User: How does a nanobody hold a patch of protein that is greasy and aromatic across the middle but edged with lysines and polar groups? Greasy side chains should suit the middle, yet the rim asks for charge and hydrogen bonds. The target is a DUF3820 family protein from Fulvivirga, and the stretch I have may be just one domain of it. I count residues straight along each chain, not by an antibody scheme.
Target sequence: MDGIDMNKARQEMAELLEYRMPFGKYKGTKLMKLPVDYLVWFKQNGFPAGKLGRYLQIVLEFKG
Starting nanobody: QVQLVESGGGVVQAGGSLRLSCAASGSIDKDDLMAWYRQAPGNVRRLVAAIDSSGRDTNYEDSVRGRFTISRDNAENTVSLQMNSLKPEDTAIYYCNVIPSDPRSFGEKQSWGQGTQVTVSS

In silico complex, binder last:
């Protein structure tokens, strides 16, 4: 069980660092570059479901 | 402030269709997005679809892509969500709101209406 979580976590982090916002004011901006208050806004009002929403939550944890 | 009123929900069999409507009473900033969210029982509210002021730039959550279509009628000041091929997991209260573009708005808490219930029976 040890290798599964570590490999998946590394792959997701690598993908997350290159992931770009697909809509809105910051369309095309890497998620790690999004303003913290914009990320907080999504937390308060509703993240997207799925991968994008999961990545936005992780980014907020890093920056916040 | 803009008030937004959701309508069009109901009970439908799996595979069926519904069209939700969102009427705005007031101006919406041309740089803002209009969006639909949903909240299933026991879950947090999540973004389903968004559309820009031109009607051309849309985004969808993966589970509804190809089944739901967000559209906008600027003359009627309305946003709609056409929901086709409905599944039981689409059962939720649906809300519409604005995604602001102005950074000064990001810290403000938004008001949410009562929403419109969609129930999909198997």
């Amino acid at each position: 069980m040890d290798g599964i979580d570590m490999n998946k976590a590394r792959q997701e982090m690598a993908e997350l660092l290159e992931y770009r916002m697909p809509f809105g004011k910051y369309k095309g901006t890497k998620l790690m570059k999004l303003p913290v208050d914009y990320l907080v806004w999504f937390k308060q009002n509703g993240f997207p479901a799925g991968k994008l929403g999961r990545y936005l939550q992780i980014v907020l944890e890093f920056k916040g | 402030q803009v008030q937004l009123v959701e309508s069009g929900g109901g009970v439908v069999q799996a595979g069926g269709s519904l069209r939700l409507s969102c009427a705005a009473s007031g101006s919406i900033d041309k740089d803002d997005l209009m969006a639909w969210y949903r909240q299933a029982p026991g879950n947090v509210r999540r973004l389903v679809a968004a559309i820009d002021s031109s009607g051309r730039d849309t985004n969808y959550e993966d589970s509804v892509r190809g089944r739901f279509t967000i559209s906008r009628d600027n003359a009627e000041n309305t946003v709609s969500l056409q929901m086709n091929s409905l599944k039981p997991e689409d059962t939720a209260i649906y809300y519409c709101n604005v995604i602001p573009s102005d950074p000064r708005s990001f810290g403000e808490k938004q008001s949410w209406g009562q929403g419109t219930q969609v129930t999909v029976s198997s």
What is holding on to what at the start?

Reply: One caution first: the structures here are modelled, and every gain, loss or tie I mention is a computed estimate, not a measurement.

In the starting model, the binder's third loop, CDR3, covers the target's aromatic ground. Ile99 and Pro100 rest against target Trp41, Phe106 lies against Tyr26, Asp37 and Tyr38, and Gln110 both touches Trp41 and hydrogen-bonds to it. Ser101 and Pro103 sit against Lys25. From CDR1, Leu33 meets target Phe23 and Gly24. From CDR2, Asp57 forms a salt bridge with Lys27, while Asn59 touches Phe23. The framework helps too: Leu47 contacts Phe23 and Pro48 and pairs backbone to backbone with Phe47, Arg45 hydrogen-bonds to the backbone of Asn45, Arg46 and Glu61 lie against Ala49, and Trp112 lies against Asn45.

User: Round one is V98Q + S105G, both in CDR3. If they went into the binder, would the complex with the target be more or less stable?

Reply: Val98 and Ser105 each make only marginal contact with target Trp41. The prediction is less stable, so the starting design remains the best design so far. Gln98 and Gly105 still only graze Trp41, so the contacts don't explain the loss, and the pair can't be split into separate effects.

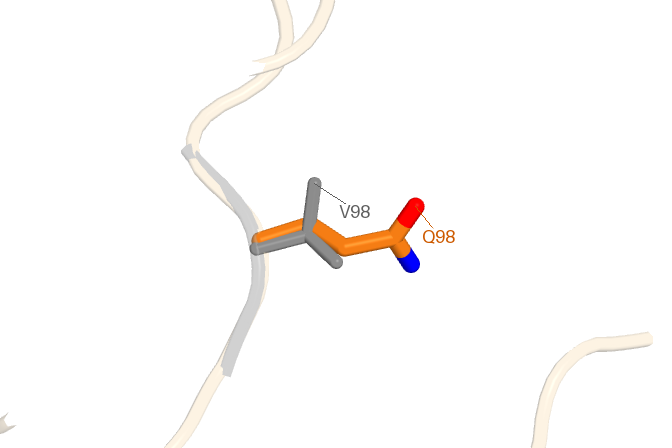
Close-up of V98Q, with the old side chain in gray and the new one in orange; target residues would be blue, but none is close enough to be drawn. Only one of the repeated predictions is pictured each time, with dashes for its possible hydrogen bonds; the discussion ignores those that don't recur across predictions.

User: Next, L33F + S105G, which puts a larger, aromatic side chain in CDR1 and repeats the glycine. Compare this variant with the best design so far: which is predicted to hold the target more tightly?

Reply: Leu33 lies against target Phe23 and Gly24, and Ser105 is again at the margin of Trp41. The best design so far is predicted to bind much more tightly, so neither swap is kept. The model no longer settles on a reliable placement for the variant, which leaves no new contacts to interpret. Phenylalanine's extra bulk may be a poor fit beside Phe23, but Gly105 came along and could share the blame.

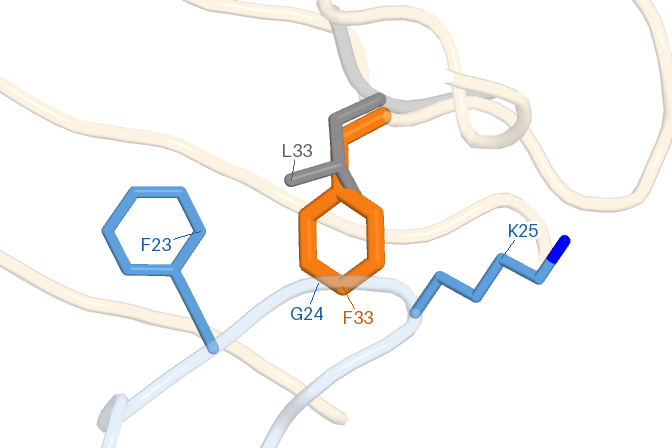
Close-up of L33F, with target residues Phe23, Gly24 and Lys25 drawn.

User: Then take position 33 by itself. If the binder carried L33I, would its predicted binding to the target get stronger?

Reply: The leucine being replaced is the one touching Phe23 and Gly24, and isoleucine is just as greasy and just as large. Even so, binding is predicted to weaken severely, and Leu33 stays. Once more there is no dependable pose to read. Since size and greasiness are matched, the likely issue is side-chain shape: isoleucine branches in a different place.

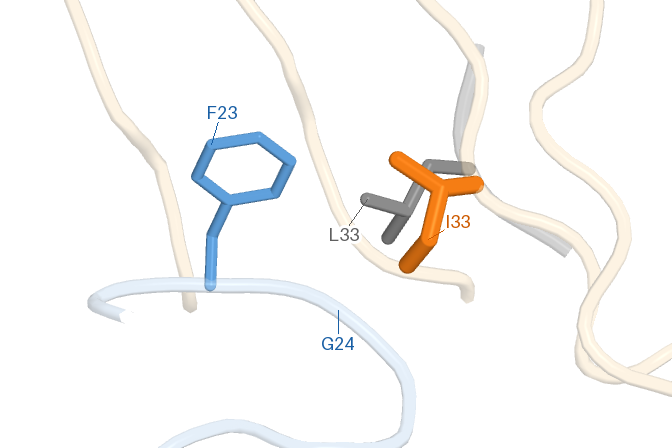
Close-up of L33I, with target residues Phe23 and Gly24 drawn.

User: Now the large CDR3 aromatic. Would you expect F106M to help this binder engage the target?

Reply: Phe106 covers target Tyr26, Asp37 and Tyr38. Methionine keeps the greasiness but has no ring. It should strongly hinder engagement, according to the prediction, so Phe106 stays in the best design so far. The variant's position on the target is too uncertain to list contacts. A plausible reason is the lost aromatic ring, in a spot lined with tyrosines.

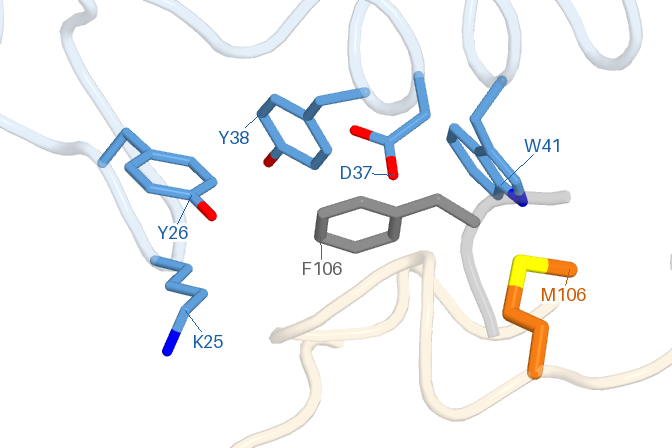
Close-up of F106M, with the variant laid onto the earlier design's pose and target residues Lys25, Tyr26, Asp37, Tyr38 and Trp41 drawn.

User: And if the ring gets bigger instead? With F106W, would the complex be more or less stable?

Reply: The starting point is the same phenylalanine, against Tyr26, Asp37 and Tyr38. The complex is predicted to be more stable, and F106W is carried forward in the new best design so far. Trp106 keeps all three contacts and adds Lys25 and Trp41. Leu47, in the framework, also gains a backbone-to-backbone hydrogen bond with target Ala49. The broader aromatic surface probably accounts for the wider contact.

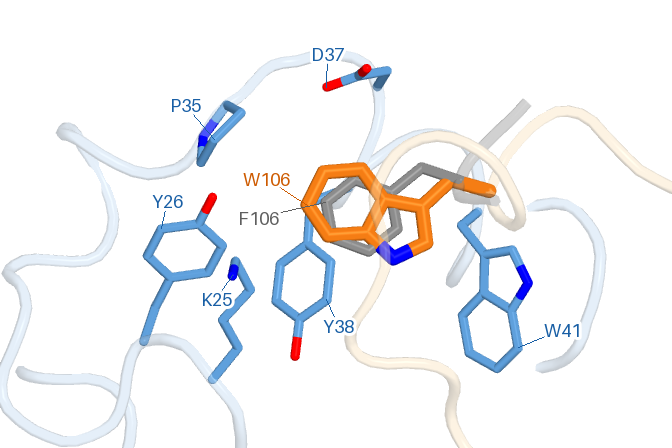
Close-up of F106W, with target residues Lys25, Tyr26, Pro35, Asp37, Tyr38 and Trp41 drawn.

User: Building on Trp106, the next round is D52S + W106Y. Which is predicted to be the tighter binder, this variant or the best design so far?

Reply: Asp52, in CDR2, has no steady contact with the target. Trp106 touches Lys25, Tyr26, Asp37, Tyr38 and Trp41. The best design so far is predicted to be much the tighter binder, so Asp52 and Trp106 both stay. Tyr106 keeps only Trp41, and Ser52 touches nothing steadily. Tyrosine is still aromatic, so a ring alone may not be enough here; its smaller size could matter, though D52S may contribute to the loss.

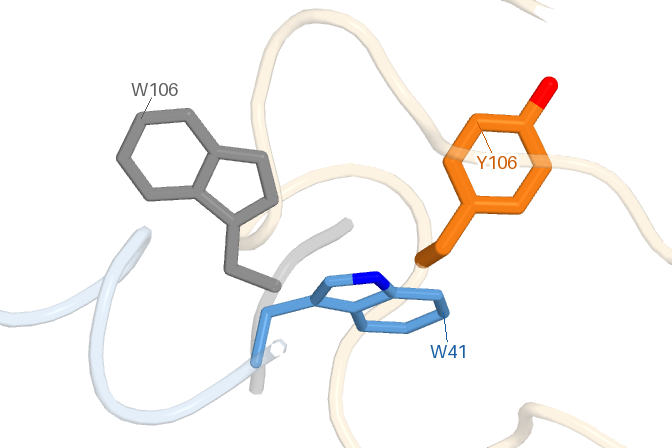
Close-up of W106Y, with the old binder laid onto the new pose and target residue Trp41 drawn.

User: What about a charge that seems idle? If the binder carried D31G, in CDR1, would its predicted binding get stronger?

Reply: Asp31 has no steady contact with the target. Binding is predicted to stay about the same, and the swap is not carried forward. Gly31 touches nothing either, although the backbone of Ser101 picks up a hydrogen bond to target Lys25. That extra bond brings no clear predicted benefit. A residue away from the interface can plausibly lose its charge at little cost.

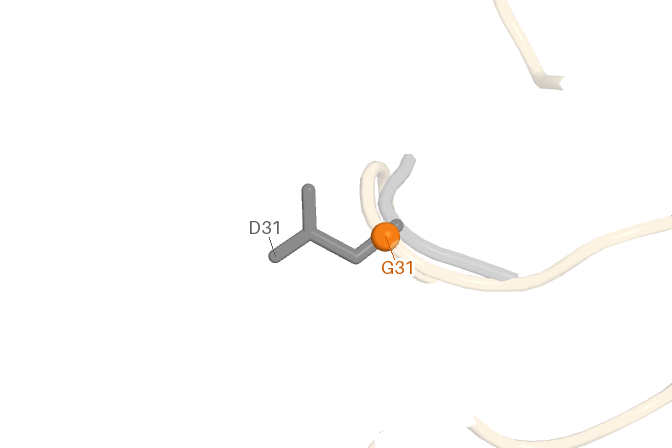
Close-up of D31G, with no target residue close enough to be drawn.

User: Back to CDR3, at a residue that does touch. Would you expect I99Q to help the binder engage the target?

Reply: Ile99 rests against target Trp41. Glutamine is similar in length but polar. The swap is predicted to hinder engagement badly, so Ile99 stays. No trustworthy arrangement emerges for Gln99. The likely reason is polarity: an amide gives the greasy surface of Trp41 less of what it favors than isoleucine does.

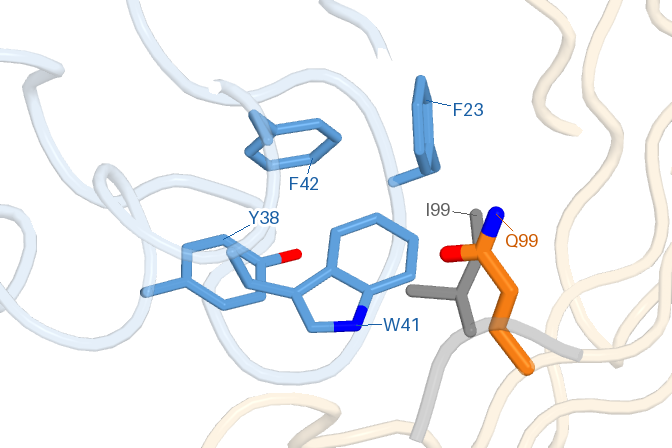
Close-up of I99Q, with target residues Phe23, Tyr38, Trp41 and Phe42 drawn.

User: The next pair is N59L + Q110A, one swap in CDR2 and one in CDR3. More stable or less?

Reply: In the best design so far, Asn59 touches target Pro22 and Phe23, and Gln110 touches Trp41 and Asn45. The double variant is predicted to be far less stable, and both old residues are kept. Its pose is too unsure to show what either new side chain does. Leucine might have been expected to suit Pro22 and Phe23, while alanine gives up most of glutamine's reach and its polar group. The pair alone can't say which swap does the damage.

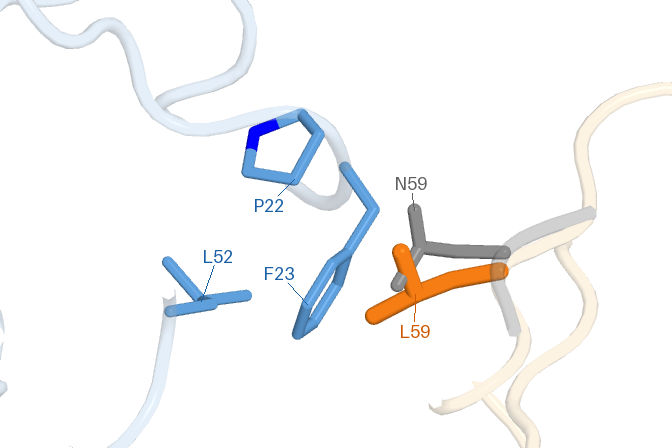
Close-up of N59L, with target residues Pro22, Phe23 and Leu52 drawn.

User: Then two neighbors in CDR3, P100W + S101Q. How does that variant compare with the best design so far?

Reply: Pro100 lies against target Trp41 and Ser101 against Lys25. The variant is predicted to bind far more weakly, so the proline and serine remain. The model can't place it with any confidence. Both replacements are much larger than the originals, so crowding is a reasonable guess, with no way to divide it between them.

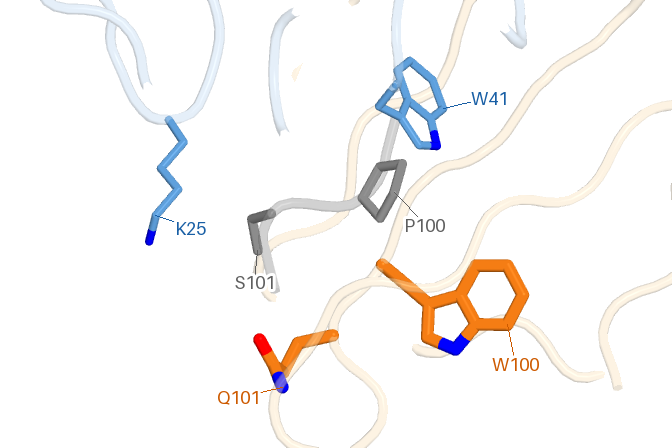
Close-up of P100W + S101Q, with the variant laid onto the earlier design's pose and target residues Lys25 and Trp41 drawn.

User: Gln110 gets a swap of its own now. If the binder carried Q110E, would its predicted binding get stronger?

Reply: Gln110 is the residue against Trp41 and Asn45. Glutamate is nearly the same size but carries a negative charge. Binding is predicted to weaken sharply, and glutamine stays. There is no reliable new interface to describe. With size almost unchanged, the likely culprit is charge replacing a neutral amide beside Trp41 and Asn45.

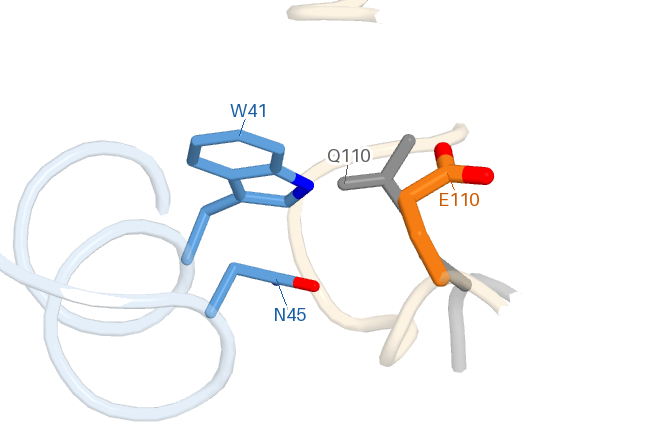
Close-up of Q110E, with target residues Trp41 and Asn45 drawn.

User: Another CDR3 pair: I99M + S101E. Should it help the binder engage?

Reply: Ile99 touches target Trp41, and Ser101 touches Lys25. On paper, methionine stays greasy and glutamate could attract a lysine. The prediction is that the pair strongly hinders engagement, so neither is kept. With the pose unresolved, the contacts offer no explanation, and the two effects can't be separated. Simple matching of grease and charge doesn't account for this result.

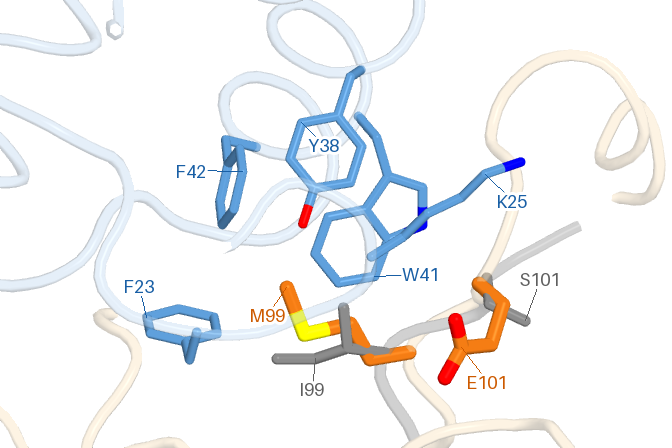
Close-up of I99M + S101E, with target residues Phe23, Lys25, Tyr38, Trp41 and Phe42 drawn.

User: Now A50T + W106T, in CDR2 and CDR3. Would the complex be more or less stable?

Reply: Ala50 has no steady target contact, while Trp106 has its broad set: Lys25, Tyr26, Asp37, Tyr38 and Trp41. The complex is predicted to be much less stable, and both originals stay. Thr50 does reach target Phe23, but Thr106 touches nothing steadily, and Pro103 shifts from Lys25 to Tyr38. Losing the large aromatic side chain probably costs more than Thr50's contact returns, though the swaps were made together.

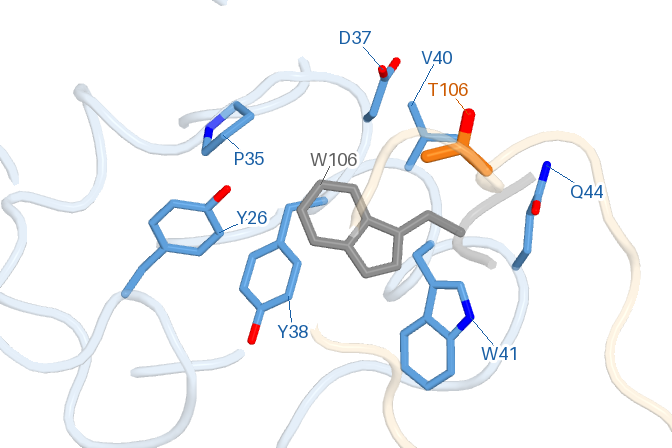
Close-up of W106T, with target residues Tyr26, Pro35, Asp37, Tyr38, Val40, Trp41 and Gln44 drawn.

User: Position 50 comes up again in A50K + P100V. Which is predicted to be tighter, this variant or the best design so far?

Reply: Ala50 makes no steady contact, and Pro100 sits against Trp41. The best design so far is predicted to be tighter by a wide margin, so it stands. No convincing pose forms for the variant. A long, charged lysine in CDR2 and the loss of a CDR3 proline are both suspects, and this pair doesn't tell them apart.

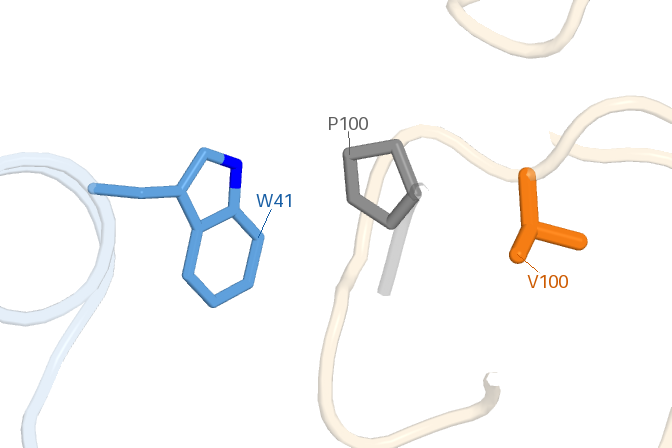
Close-up of P100V, from the A50K + P100V variant, with target residue Trp41 drawn.

User: So take P100V alone. Would predicted binding get stronger?

Reply: It is the same proline against Trp41, with Ala50 now left in place. Binding is again predicted to weaken greatly, and Pro100 stays. The placement is still unreliable. So P100V is predicted to be damaging by itself, whatever A50K adds. Valine is greasy too, so the likely loss is the stiffness that proline's ring gives the loop.

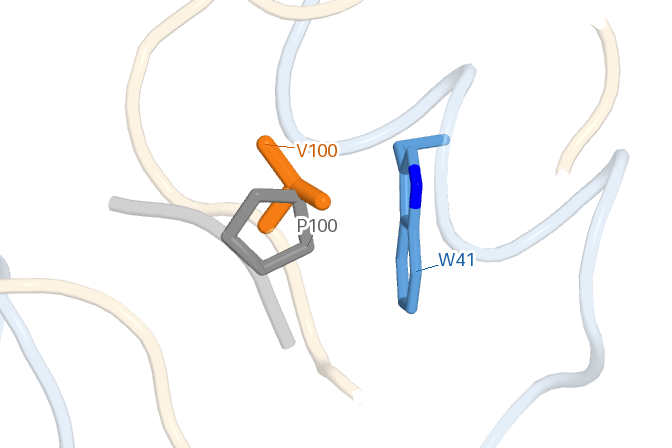
Close-up of P100V made alone, with target residue Trp41 drawn.

User: The next pair is R104K + K109P, both in CDR3. Would you expect it to help engagement?

Reply: Neither Arg104 nor Lys109 has a steady contact with the target. The pair is predicted to help, and both swaps enter the new best design so far. Lys104 and Pro109 don't touch the target either, but contacts shift around them. The backbone of Ser101 gains a hydrogen bond to Lys25, and Gln110 gains one to Trp41. In exchange, Leu47 loses its backbone bond with Ala49, Pro103 leaves Lys25, and Gln110 leaves Asn45. Proline may stiffen the loop and favor this arrangement, but R104K could matter as well.

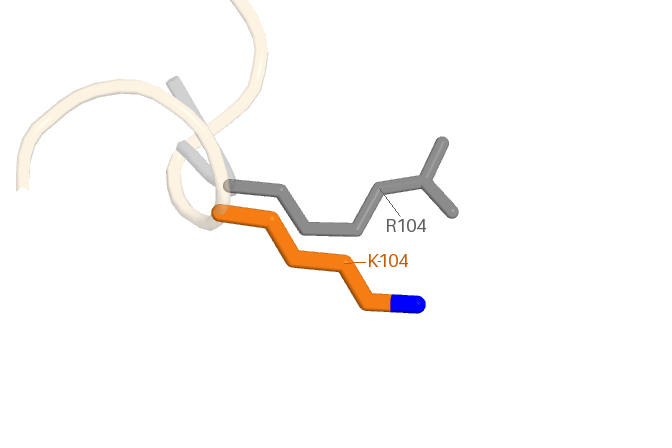
Close-up of R104K, with no target residue close enough to be drawn.

User: On top of that comes T58I + S105K, in CDR2 and CDR3. More stable or less?

Reply: Thr58 and Ser105 both lack steady target contacts. The complex is predicted to be more stable, so both swaps are carried forward. Yet Ile58 and Lys105 don't settle against the target, and no other contact clearly changes. The contacts therefore don't explain the gain, and it belongs to the pair.

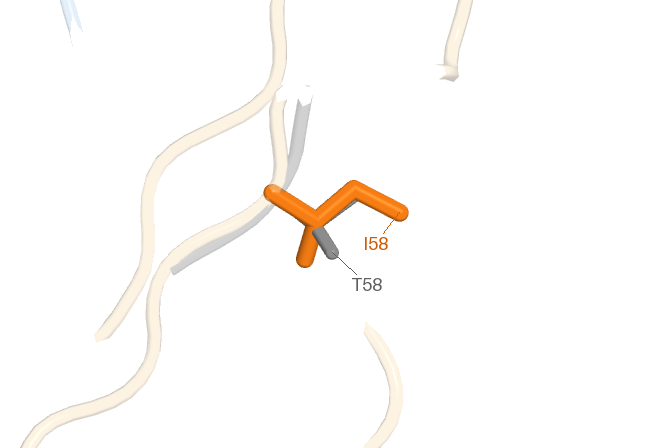
Close-up of T58I, with no target residue close enough to be drawn.

User: That was the last round. Where does the binder end up?

Reply: The overall best is the last variant, with F106W, R104K + K109P and T58I + S105K all in place. It is predicted to bind far better than the starting nanobody, and its modelled interface is a confident one.
Final design: QVQLVESGGGVVQAGGSLRLSCAASGSIDKDDLMAWYRQAPGNVRRLVAAIDSSGRDINYEDSVRGRFTISRDNAENTVSLQMNSLKPEDTAIYYCNVIPSDPKKWGEPQSWGQGTQVTVSS

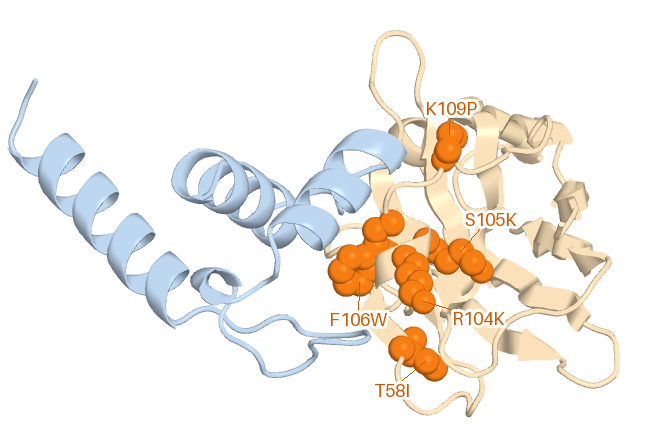
The whole final complex, with the target in pale blue, the binder in pale orange, and the side chains that differ from the start as orange spheres.

User: What does this target want from a binder, then?

Reply: The predictions favor a large aromatic at position 106, over the target's Lys25, Tyr26, Asp37, Tyr38 and Trp41. Tryptophan is predicted to beat phenylalanine there, and methionine alone to fail badly. Tyrosine and threonine fare badly too, though each had a partner swap.

Around target Trp41, they favor Ile99, Pro100 and a neutral Gln110. Polar glutamine at 99, valine at 100 and charged glutamate at 110 are each strongly disfavored on their own. Against Phe23 and Gly24, they favor leucine at 33, since even isoleucine is predicted to be very costly.

Other spots are less certain. Asn59 and Ser101 look worth keeping, but their replacements were only tried in pairs. Asp57 suits the lysine edge: in the final model it bridges to Lys27 and hydrogen-bonds to the backbone of Gly24. It was never swapped, and neither were the framework contacts from Arg45, Arg46, Leu47, Glu61 and Trp112, so their importance is inferred from the model alone.

Away from direct contact, there is room to improve. R104K + K109P and T58I + S105K are each predicted to help as pairs, while D31G is neutral. That is no free pass, because V98Q + S105G, barely at the interface, is predicted to hurt. So the advice the predictions favor is to protect the close-fitting residues around Phe23 and Trp41, fill the position 106 site with tryptophan, and look for further gains in the loop residues nearby, testing paired swaps one at a time.